How a Nanobody Holds a Lysine-Rich Face of a Bacterial Sugar Transporter

The surface that this binder covers is a mixed one: a helix offering serine and leucine, a strand and loop with exposed aromatic rings, and lysines scattered around them. It belongs to a sugar transporter from Flavobacteriaceae, and the sequence shown may be only one domain of it. The binder is a nanobody, a single antibody domain that reaches its target mainly through three loops, CDR1, CDR2 and CDR3. Nobody has measured these complexes: structures and outcomes alike are computed predictions.

Target sequence: MSKKKLEEGDIFYAHQNGKYFFGKILLDVSKRILLKEPQNLGLKFFSGCCLAQVYSGIYDTPNLENKEVIIPSTFIFTKYFYSKKYKVDWTHYDHEPIDYKELDFPEALQSVHQKGICFVKGELELKTKITSEQFDNEYKIMKGIKGSFNSLIDYACYYQDRKDLMEVESKRYLDWSDFRFSPKKRQEIYRQIGEDMNQSYYEMALKHSHDLGRFYQ

Starting binder sequence: QVQLVESGGGSVQAGGSLRLSCAASGNVSDLKAMGWFRQGPGKEREGVASIFLEGGAAYYTDSVKGRFTISQDNAKNTIYLQMNSLKPEDTAMYFCAGDDEYFNPYNPASIIDYWGRGTQVTVSS

Structure prediction before any mutation:
């Protein structure tokens, strides 16, 4: 099979330790967003990334049986699908178009010059009450990015109670990089930004005048 | 394989200007982005500015926005950094960066494949 680039909506599988893991590419940040809107508030922090997910299940054969998600949308560096040093051994499997109204994003913090420490989710960049000192001491790695899809495979093994299939044990998992995995911290951050965490990303971003649909015309 | 060569560094008093150049050679058709990172004494290498080579979208870190301008000359495979209203805190070794994937100043230097040797910029008060 020819190794053409993975595109948004592509479903693929990777093989690790005799098992198959299925993923989907949800968004190519630079190509979809930043070429058209270089100064996009929240998404400018994720140049060169794609948004990917891992389906639940750890398979003996490369046949996807259900599409429940174990690792939700997470940013990874796109180049590591194709780098010889960090190459994921992936195979294209299927394609399903993206419904942008259903996209969700990691919930992270970024230090923004002259604005302070901001909550970042998709296009959103919202002021918090978090000080630079708190950020440096407590939230420095709350960035919503992982290096490669291999890391997401290991997390899928961890969250499905299959540590025996992980290639790299980690001291930290998604609860350290994404508020969606830290319920108490999530409640507090949503209180600070004045938002309801029980709304879709699309609905929340629209309230802040960010219509993701403008990139999908 | 791509080679990047910087020029134009030097010393200037605060408020002055300098123009850096970076010429790319080798497999330059593979490049999607080029830019500038800098490293001051005892500090980590930080992004300054970048440009997407197709389309010309330019990015700046906030500390240089309005003072620095990145541009390209595609016929010469060269980018430029016009640095105006220079401040002592701009003193650093400036490195040209290039990659076959898009990047901007917010990306960590560790994901970028091609680097120049650097050119020193010193701004005295």
């Amino acid at each position: 099979m020819s190794k053409k680039k993975l595109e948004e909506g592509d479903i693929f599988y990777a093989h690790q330790n005799g098992k198959y893991f299925f993923g989907k590419i949800l968004l190519d940040v630079s190509k979809r967003i930043l070429l058209k809107e270089p100064q996009n508030l929240g998404l400018k922090f994720f140049s060169g990334c794609c948004l990917a997910q891992v389906y639940s299940g750890i398979y003996d054969t490369p046949n996807l049986e259900n599409k429940e998600v174990i690792i939700p949308s997470t940013f990874i560096f796109t180049k590591y699908f194709y780098s010889k040093k960090y190459k994921v051994d992936w195979t294209h499997y299927d394609h399903e178009p993206i419904d942008y109204k259903e996209l969700d994003f990691p919930e992270a913090l970024q230090s923004v010059h002259q604005k302070g420490i901001c909550f970042v989710k998709g296009e959103l960049e919202l002021k918090t009450k978090i000080t630079s000192e708190q950020f440096d001491n407590e939230y420095k790695i709350m960035k919503g990015i992982k290096g490669s899809f291999n890391s997401l495979i290991d997390y899928a093994c961890y969250y499905q109670d299959r540590k025996d299939l992980m290639e790299v044990e980690s001291k930290r998992y998604l609860d350290w990089s994404d508020f969606r995995f830290s319920p108490k911290k999530r409640q507090e951050i949503y209180r600070q930004i004045g938002e309801d965490m029980n709304q879709s990303y699309y609905e929340m971003a629209l309230k802040h005048s960010h219509d993701l649909g403008r990139f999908y015309q | 394989q791509v080679q990047l060569v910087e020029s134009g560094g030097g010393s200037v008093q605060a408020g002055g200007s300098l123009r850096l150049s970076c010429a790319a050679s080798g497999n330059v058709s593979d490049l999607k982005a080029m830019g500038w990172f800098r490293q001051g004494p005892g500090k980590e290498r930080e992004g300054v500015a970048s440009i997407f080579l197709e389309g010309g979208a330019a990015y700046y870190t906030d500390s240089v926005k309005g003072r620095f301008t990145i541009s390209q000359d595609n016929a010469k495979n060269t980018i430029y950094l016009q640095m105006n209203s220079l401040k002592p805190e701009d003193t650093a070794m400036y490195f040209c960066a290039g990659d076959d994937e898009y990047f901007n100043p917010y990306n960590p230097a560790s994901i970028i494949d091609y680097w120049g040797r650097g050119t020193q910029v010193t701004v005295s008060s």

Residue numbers simply count along each chain as shown. In the starting model, the binder's CDR2 lies near the target's Leu34 and Pro38, with Phe52 on the leucine. Its CDR3 does most of the remaining work: Asp99 and Asp113 form salt bridges with the target's Lys79, Glu101 pairs with Lys5, Tyr102 rests on Ser30 and Leu35, and Pro108 and Ile111 cover Phe77. Each mutant below is compared with the working design, the best one so far.

Problem: Two CDR3 residues change together, Y106M+I111L, swapping a ring for a flexible chain and reshaping a greasy one. Does the complex gain or lose?

Solution: The mutant is predicted to stabilize the complex, and both edits are carried forward. Residue 106 moves from the target's Phe45 to Phe77, while residue 111 leaves Phe77 for Lys79, Tyr80 and Tyr86. Some contacts disappear, including Phe52 on Leu34. Perhaps the broader greasy contact at 111 outweighs them, but the pair cannot be credited separately.

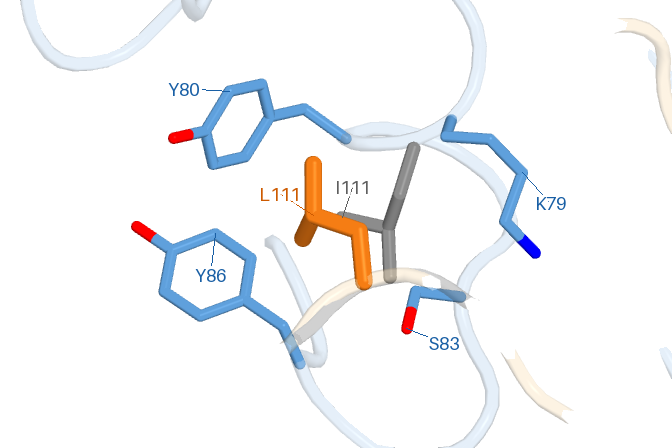
Close-up of I111L, with the old side chain gray, the new one orange and the target's Lys79, Tyr80, Ser83 and Tyr86 blue. In every panel, a dashed line is a polar contact in that particular model; the description keeps to bonds found in a majority of the models.

Problem: What happens when CDR2 takes a larger ring and CDR3 a smaller aliphatic residue, as F52W+L111V?

Solution: This mutant is predicted to destabilize the complex strongly, so the working design stays. Trp52 keeps the target's Ser30 and Ser47 and adds Leu34 and Leu35, so its own contacts do not explain the loss. Val111 retains only Tyr80, giving up Lys79 and Tyr86. The shorter side chain probably covers too little, though the tryptophan may share the blame.

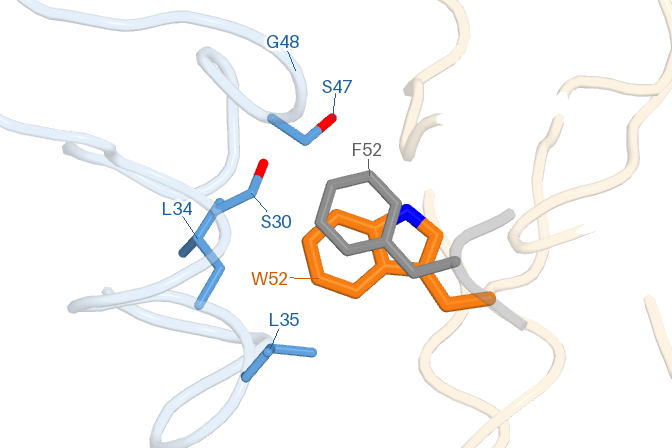
Close-up of F52W beside the target's Ser30, Leu34, Leu35, Ser47 and Gly48.

Problem: F103Y+L111M adds a hydroxyl at one CDR3 position and a longer, unbranched chain at another. Is either change welcome?

Solution: Together they are predicted to destabilize the complex, and neither is kept. Residue 103 makes only glancing contact either way, first with the target's Gly48 and then with Ser47. Met111 still reaches Lys79 and Tyr80 but trades Tyr86 for Phe77. Losing Tyr86 may matter, although the paired edits leave that unsettled.

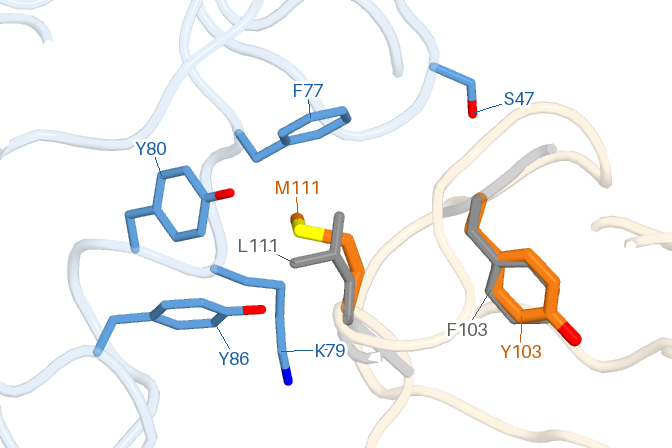
Close-up of L111M and F103Y, the old binder laid onto the new pose, with the target's Ser47, Phe77, Lys79, Tyr80 and Tyr86.

Problem: A57S+D100R+E101D makes a small CDR2 residue polar, reverses a charge in CDR3 and shortens an acid next to it. Can the interface absorb all three?

Solution: It is predicted not to: the complex is strongly destabilized, and the working design is unchanged. Before the edits, Ala57 touches the target's Pro38, the backbone of Asp100 hydrogen-bonds to Lys5, and Glu101 forms a salt bridge with Lys5. The mutant gives no trustworthy model, so its new contacts are unknown. A likely factor is the arginine's positive charge among target lysines, but the three edits are not separated.

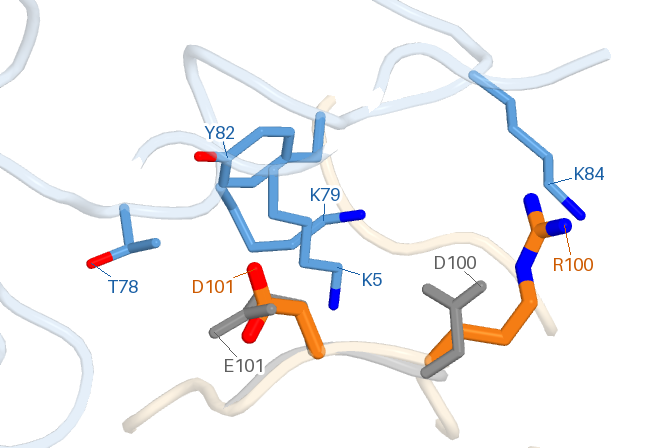
Close-up of E101D and D100R, the variant laid onto the earlier design's pose, with the target's Lys5, Thr78, Lys79, Tyr82 and Lys84.

Problem: How does the complex respond when L111P, alone, puts a compact, rigid residue in CDR3?

Solution: It is predicted to leave stability about where it was, and the edit is not adopted. The modelled pose shifts. Pro111 keeps the target's Lys79 and Tyr86 and exchanges Tyr80 for Phe77. The backbone of Ala58 gains a hydrogen bond to Gln39, while Asn104 loses Ser47 and Pro108 loses Phe77. These gains and losses plausibly cancel.

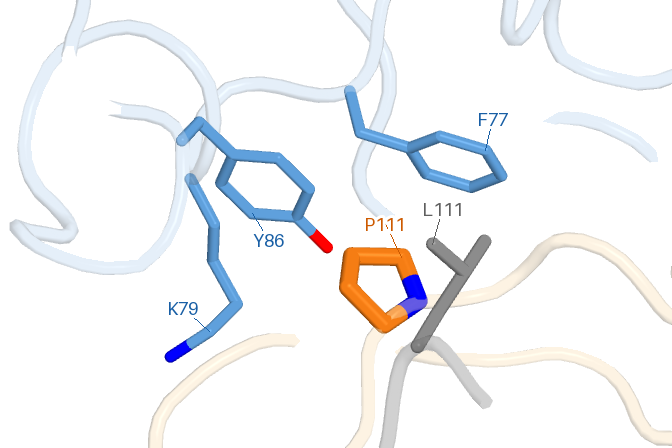
Close-up of L111P, the old binder laid onto the new pose, with the target's Phe77, Lys79 and Tyr86.

Problem: The single edit F52Q replaces a CDR2 ring with a polar chain. Can hydrogen bonding stand in for aromatic packing?

Solution: Not fully: the mutant is predicted to destabilize the complex, and phenylalanine remains. Where Phe52 packs against the target's Ser30 and Ser47, Gln52 hydrogen-bonds to both, and the side chain of Asn104 gains a bond to the backbone of Phe45. The likely reason is that these polar contacts do not repay the lost ring.

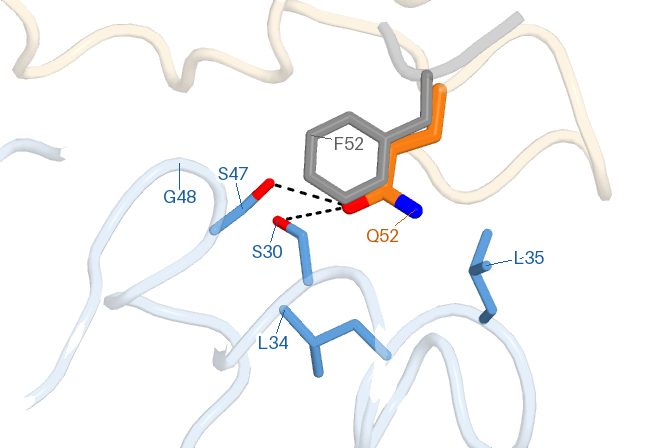
Close-up of F52Q beside the target's Ser30, Leu34, Leu35, Ser47 and Gly48.

Problem: N104D+L111P brings proline back to 111 and gives nearby Asn104 a negative charge. Does the pair hold?

Solution: The mutant is predicted to destabilize the complex strongly, and it is set aside. In the working design, the side chain of Asn104 hydrogen-bonds to the backbone of the target's Ser47 and packs there too. No dependable pose exists for the mutant, so the contacts cannot show what fails. Since L111P alone is nearly neutral, N104D appears to be the costly addition, at least beside Pro111.

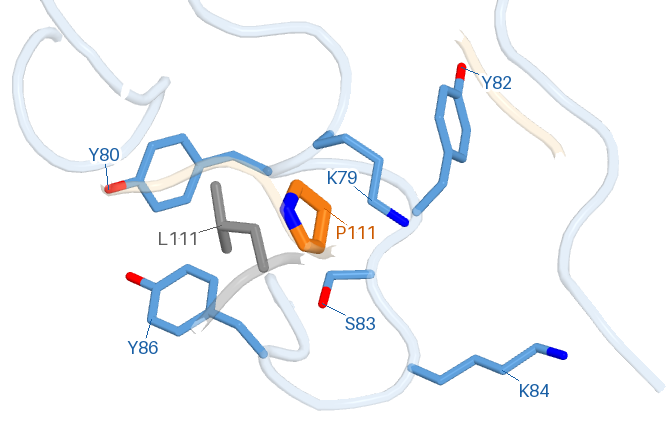
Close-up of L111P, the variant laid onto the earlier design's pose, with the target's Lys79, Tyr80, Tyr82, Ser83, Lys84 and Tyr86.

Problem: What if F52M+Y102F+L111V removes the CDR2 ring, strips a hydroxyl from CDR3 and trims residue 111?

Solution: The prediction is a strongly destabilized complex, and the working design stands. Met52 moves from the target's Ser30 and Ser47 to Leu34 and Leu35. Phe102 keeps the same partners as Tyr102, Ser30 and Leu35. Val111 holds Lys79 and Tyr80 and gains Phe77, but loses Tyr86. Loss of the ring at 52 may contribute; the combination hides each edit's share.

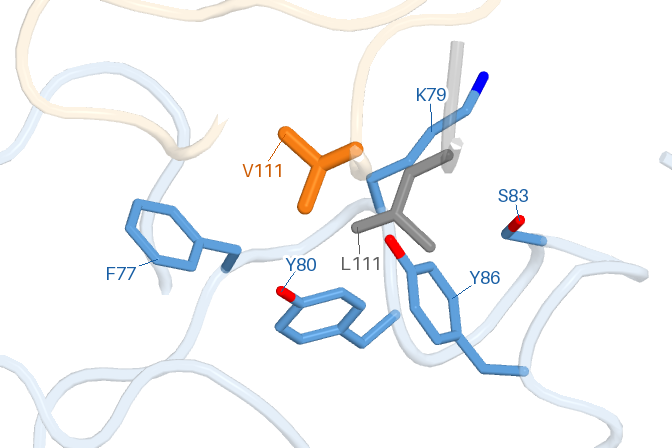
Close-up of L111V beside the target's Phe77, Lys79, Tyr80, Ser83 and Tyr86.

Problem: F52G+L111P+I112F removes the side chain at 52, puts proline at 111 and adds a ring at 112. Could the new ring make up for the missing one?

Solution: Apparently not, for the mutant is predicted to destabilize the complex strongly and is dropped. Phe52 had covered the target's Ser30 and Ser47, while Ile112 only grazed Lys85. With no reliable pose, the new contacts stay unknown. Glycine has no side chain to replace the lost packing, a probable cause, but I112F could also be at fault.

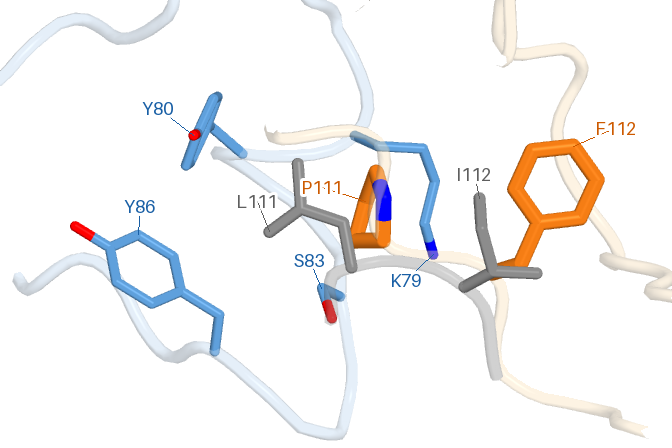
Close-up of L111P and I112F, the variant laid onto the earlier design's pose, with the target's Lys79, Tyr80, Ser83 and Tyr86.

Problem: Y59L+P108A trims a CDR2 tyrosine to leucine and a CDR3 proline to alanine. How much do these side chains matter?

Solution: Considerably, it seems: the mutant is predicted to destabilize the complex strongly, and both original residues stay. The side chain of Tyr59 hydrogen-bonds to the backbone of the target's Pro38 and packs on Ser47; Leu59 only skims that region. Pro108 covers Phe77 and Tyr80, whereas Ala108 has no lasting contact. Lost contact area is the likely reason, with the split between the edits unknown.

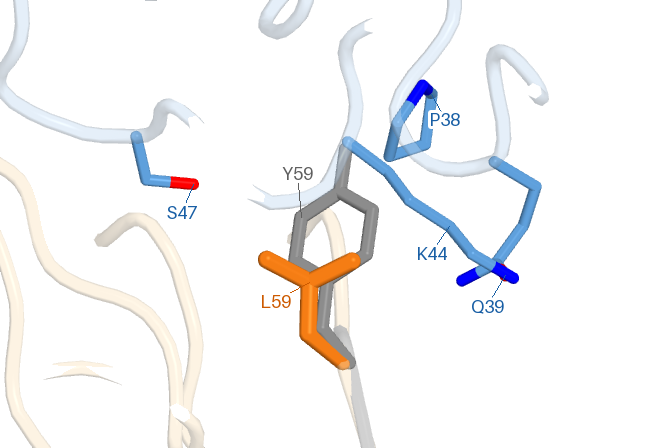
Close-up of Y59L, the old binder laid onto the new pose, with the target's Pro38, Gln39, Lys44 and Ser47.

Problem: P108R+L111R+I112R places three positive charges in CDR3. Can long arginines find partners here?

Solution: They find some, but the mutant is predicted to destabilize the complex strongly and is rejected. The binder adopts a different pose. Arg108 meets the target's Ser111 and hydrogen-bonds to Ser132; Arg111 packs on Lys140 and Met142 but sits near the like-charged Arg172; Arg112 just grazes Met142. The contacts to Phe77, Tyr80 and Tyr86 are gone. Positive charge probably suits the original lysine-rich site poorly.

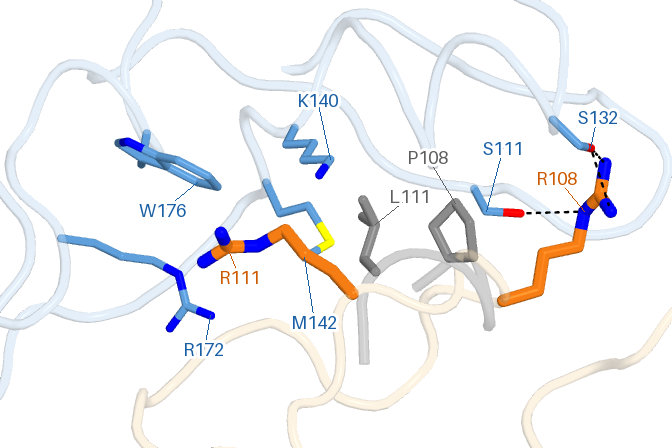
Close-up of L111R and P108R, the old binder laid onto the new pose, with the target's Ser111, Ser132, Lys140, Met142, Arg172 and Trp176.

Problem: S110D, a single edit, turns a small neutral CDR3 residue into an acid. What does the charge do?

Solution: It is predicted to stabilize the complex, and Asp110 joins the working design. Ser110 had only slight contact with the target's Ser83 and Lys85. Asp110 forms a salt bridge with Lys85, hydrogen-bonds to Tyr86 and packs against it. The opposite charges offer a simple likely explanation.

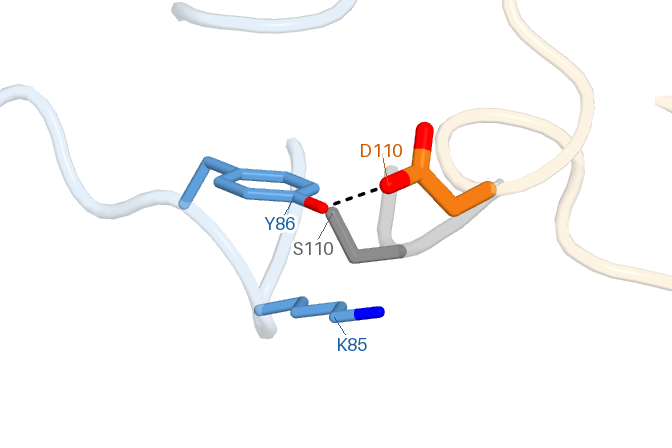
Close-up of S110D beside the target's Lys85 and Tyr86.

Problem: F52Y+N104D+M106D gives the CDR2 ring a hydroxyl and adds two acids to CDR3. Is this a better use of polarity?

Solution: The mutant is predicted to stabilize the complex, and all three edits are carried forward. Tyr52 hydrogen-bonds to the target's Ser30 and Ser47 while still packing on Ser30 and Leu35, though it leaves Leu34. Asp104 loses hydrogen bonds to Ser47 but still packs there. Met106 had no lasting partner; Asp106 forms a salt bridge with Lys146. That new charge pair may well help, but the edits are not tested apart.

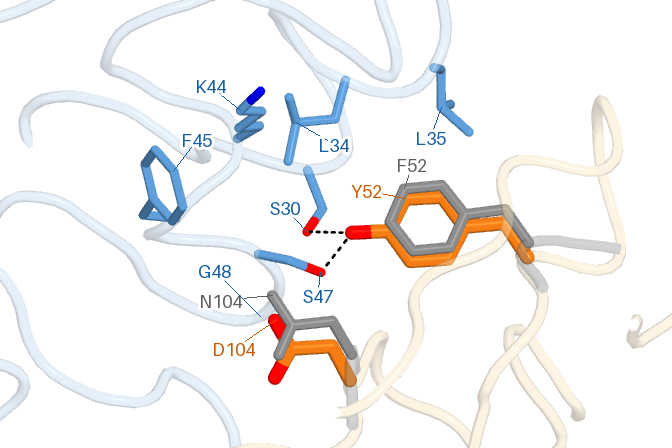
Close-up of F52Y and N104D beside the target's Ser30, Leu34, Leu35, Lys44, Phe45, Ser47 and Gly48.

Problem: D99P replaces an acid near the start of CDR3 with an uncharged, rigid proline. Can the loop spare that charge?

Solution: The mutant is predicted to destabilize the complex strongly, so Asp99 stays. Asp99 packs on the target's Lys79 and forms a salt bridge with it. The mutant has no credible pose to compare, but proline cannot supply the missing charge, which is a likely part of the loss.

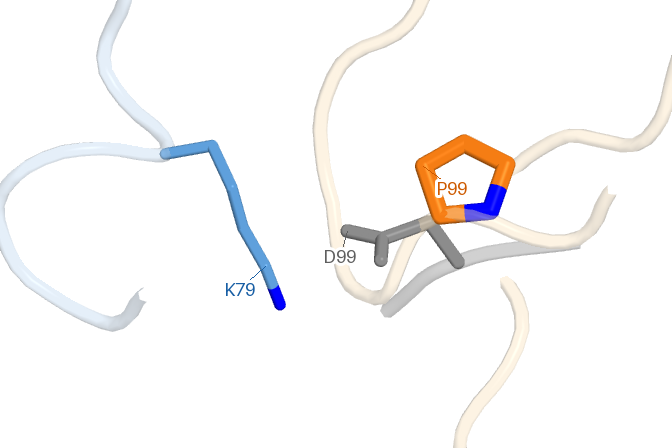
Close-up of D99P, the variant laid onto the earlier design's pose, with the target's Lys79.

The best design overall is therefore the one carrying F52Y, N104D, Y106D, S110D and I111L relative to the start. Its complex is predicted to be far more stable than the starting one, and its interface is modelled with confidence.

Final binder sequence: QVQLVESGGGSVQAGGSLRLSCAASGNVSDLKAMGWFRQGPGKEREGVASIYLEGGAAYYTDSVKGRFTISQDNAKNTIYLQMNSLKPEDTAMYFCAGDDEYFDPDNPADLIDYWGRGTQVTVSS

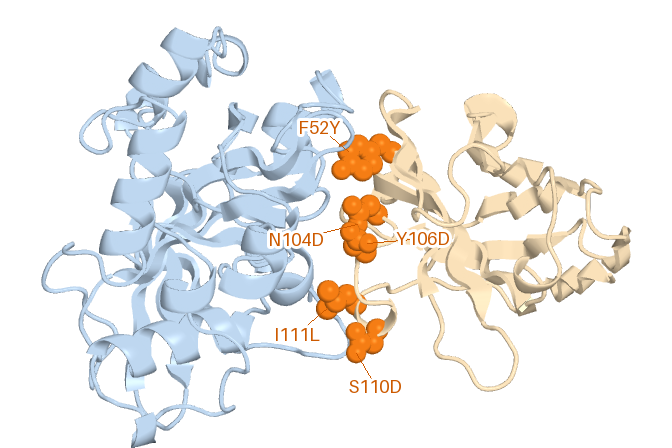
The whole final complex, target pale blue and binder pale orange, with the side chains that differ from the start as orange spheres.

What does this target want from a binder? The predictions favor acids facing its lysines. In the final model, Asp99, Asp100 and Asp113 pair with the target's Lys79, Glu101 with Lys5, Asp106 with Lys146 and Asp110 with Lys85. The evidence is clearest at 99 and 110, where single edits isolate the effect; at 106 it comes from a combination. Arginine in CDR3 fares badly at 100, 108, 111 and 112, though always in company.

Position 52 favors an aromatic ring, ideally one that can also hydrogen-bond to the target's Ser30 and Ser47. Glutamine alone is worse, and methionine and glycine appear only in failing combinations. Tryptophan does too, so a ring may not be enough by itself. Tyr59 and Pro108 look worth keeping for their contacts with Pro38 and Phe77, although they are tested only together.

Position 111 favors a greasy residue that reaches the target's Tyr86. Leucine does this, and proline, which also does, is about neutral alone. Valine and methionine lose that contact in weaker mutants, but other edits accompany them. Position 104 depends on its surroundings: aspartate accompanies a strong loss beside Pro111 and a gain beside Tyr52 and Asp106. The broad lesson is to match charge with charge, keep the rings, and judge each edit in its context.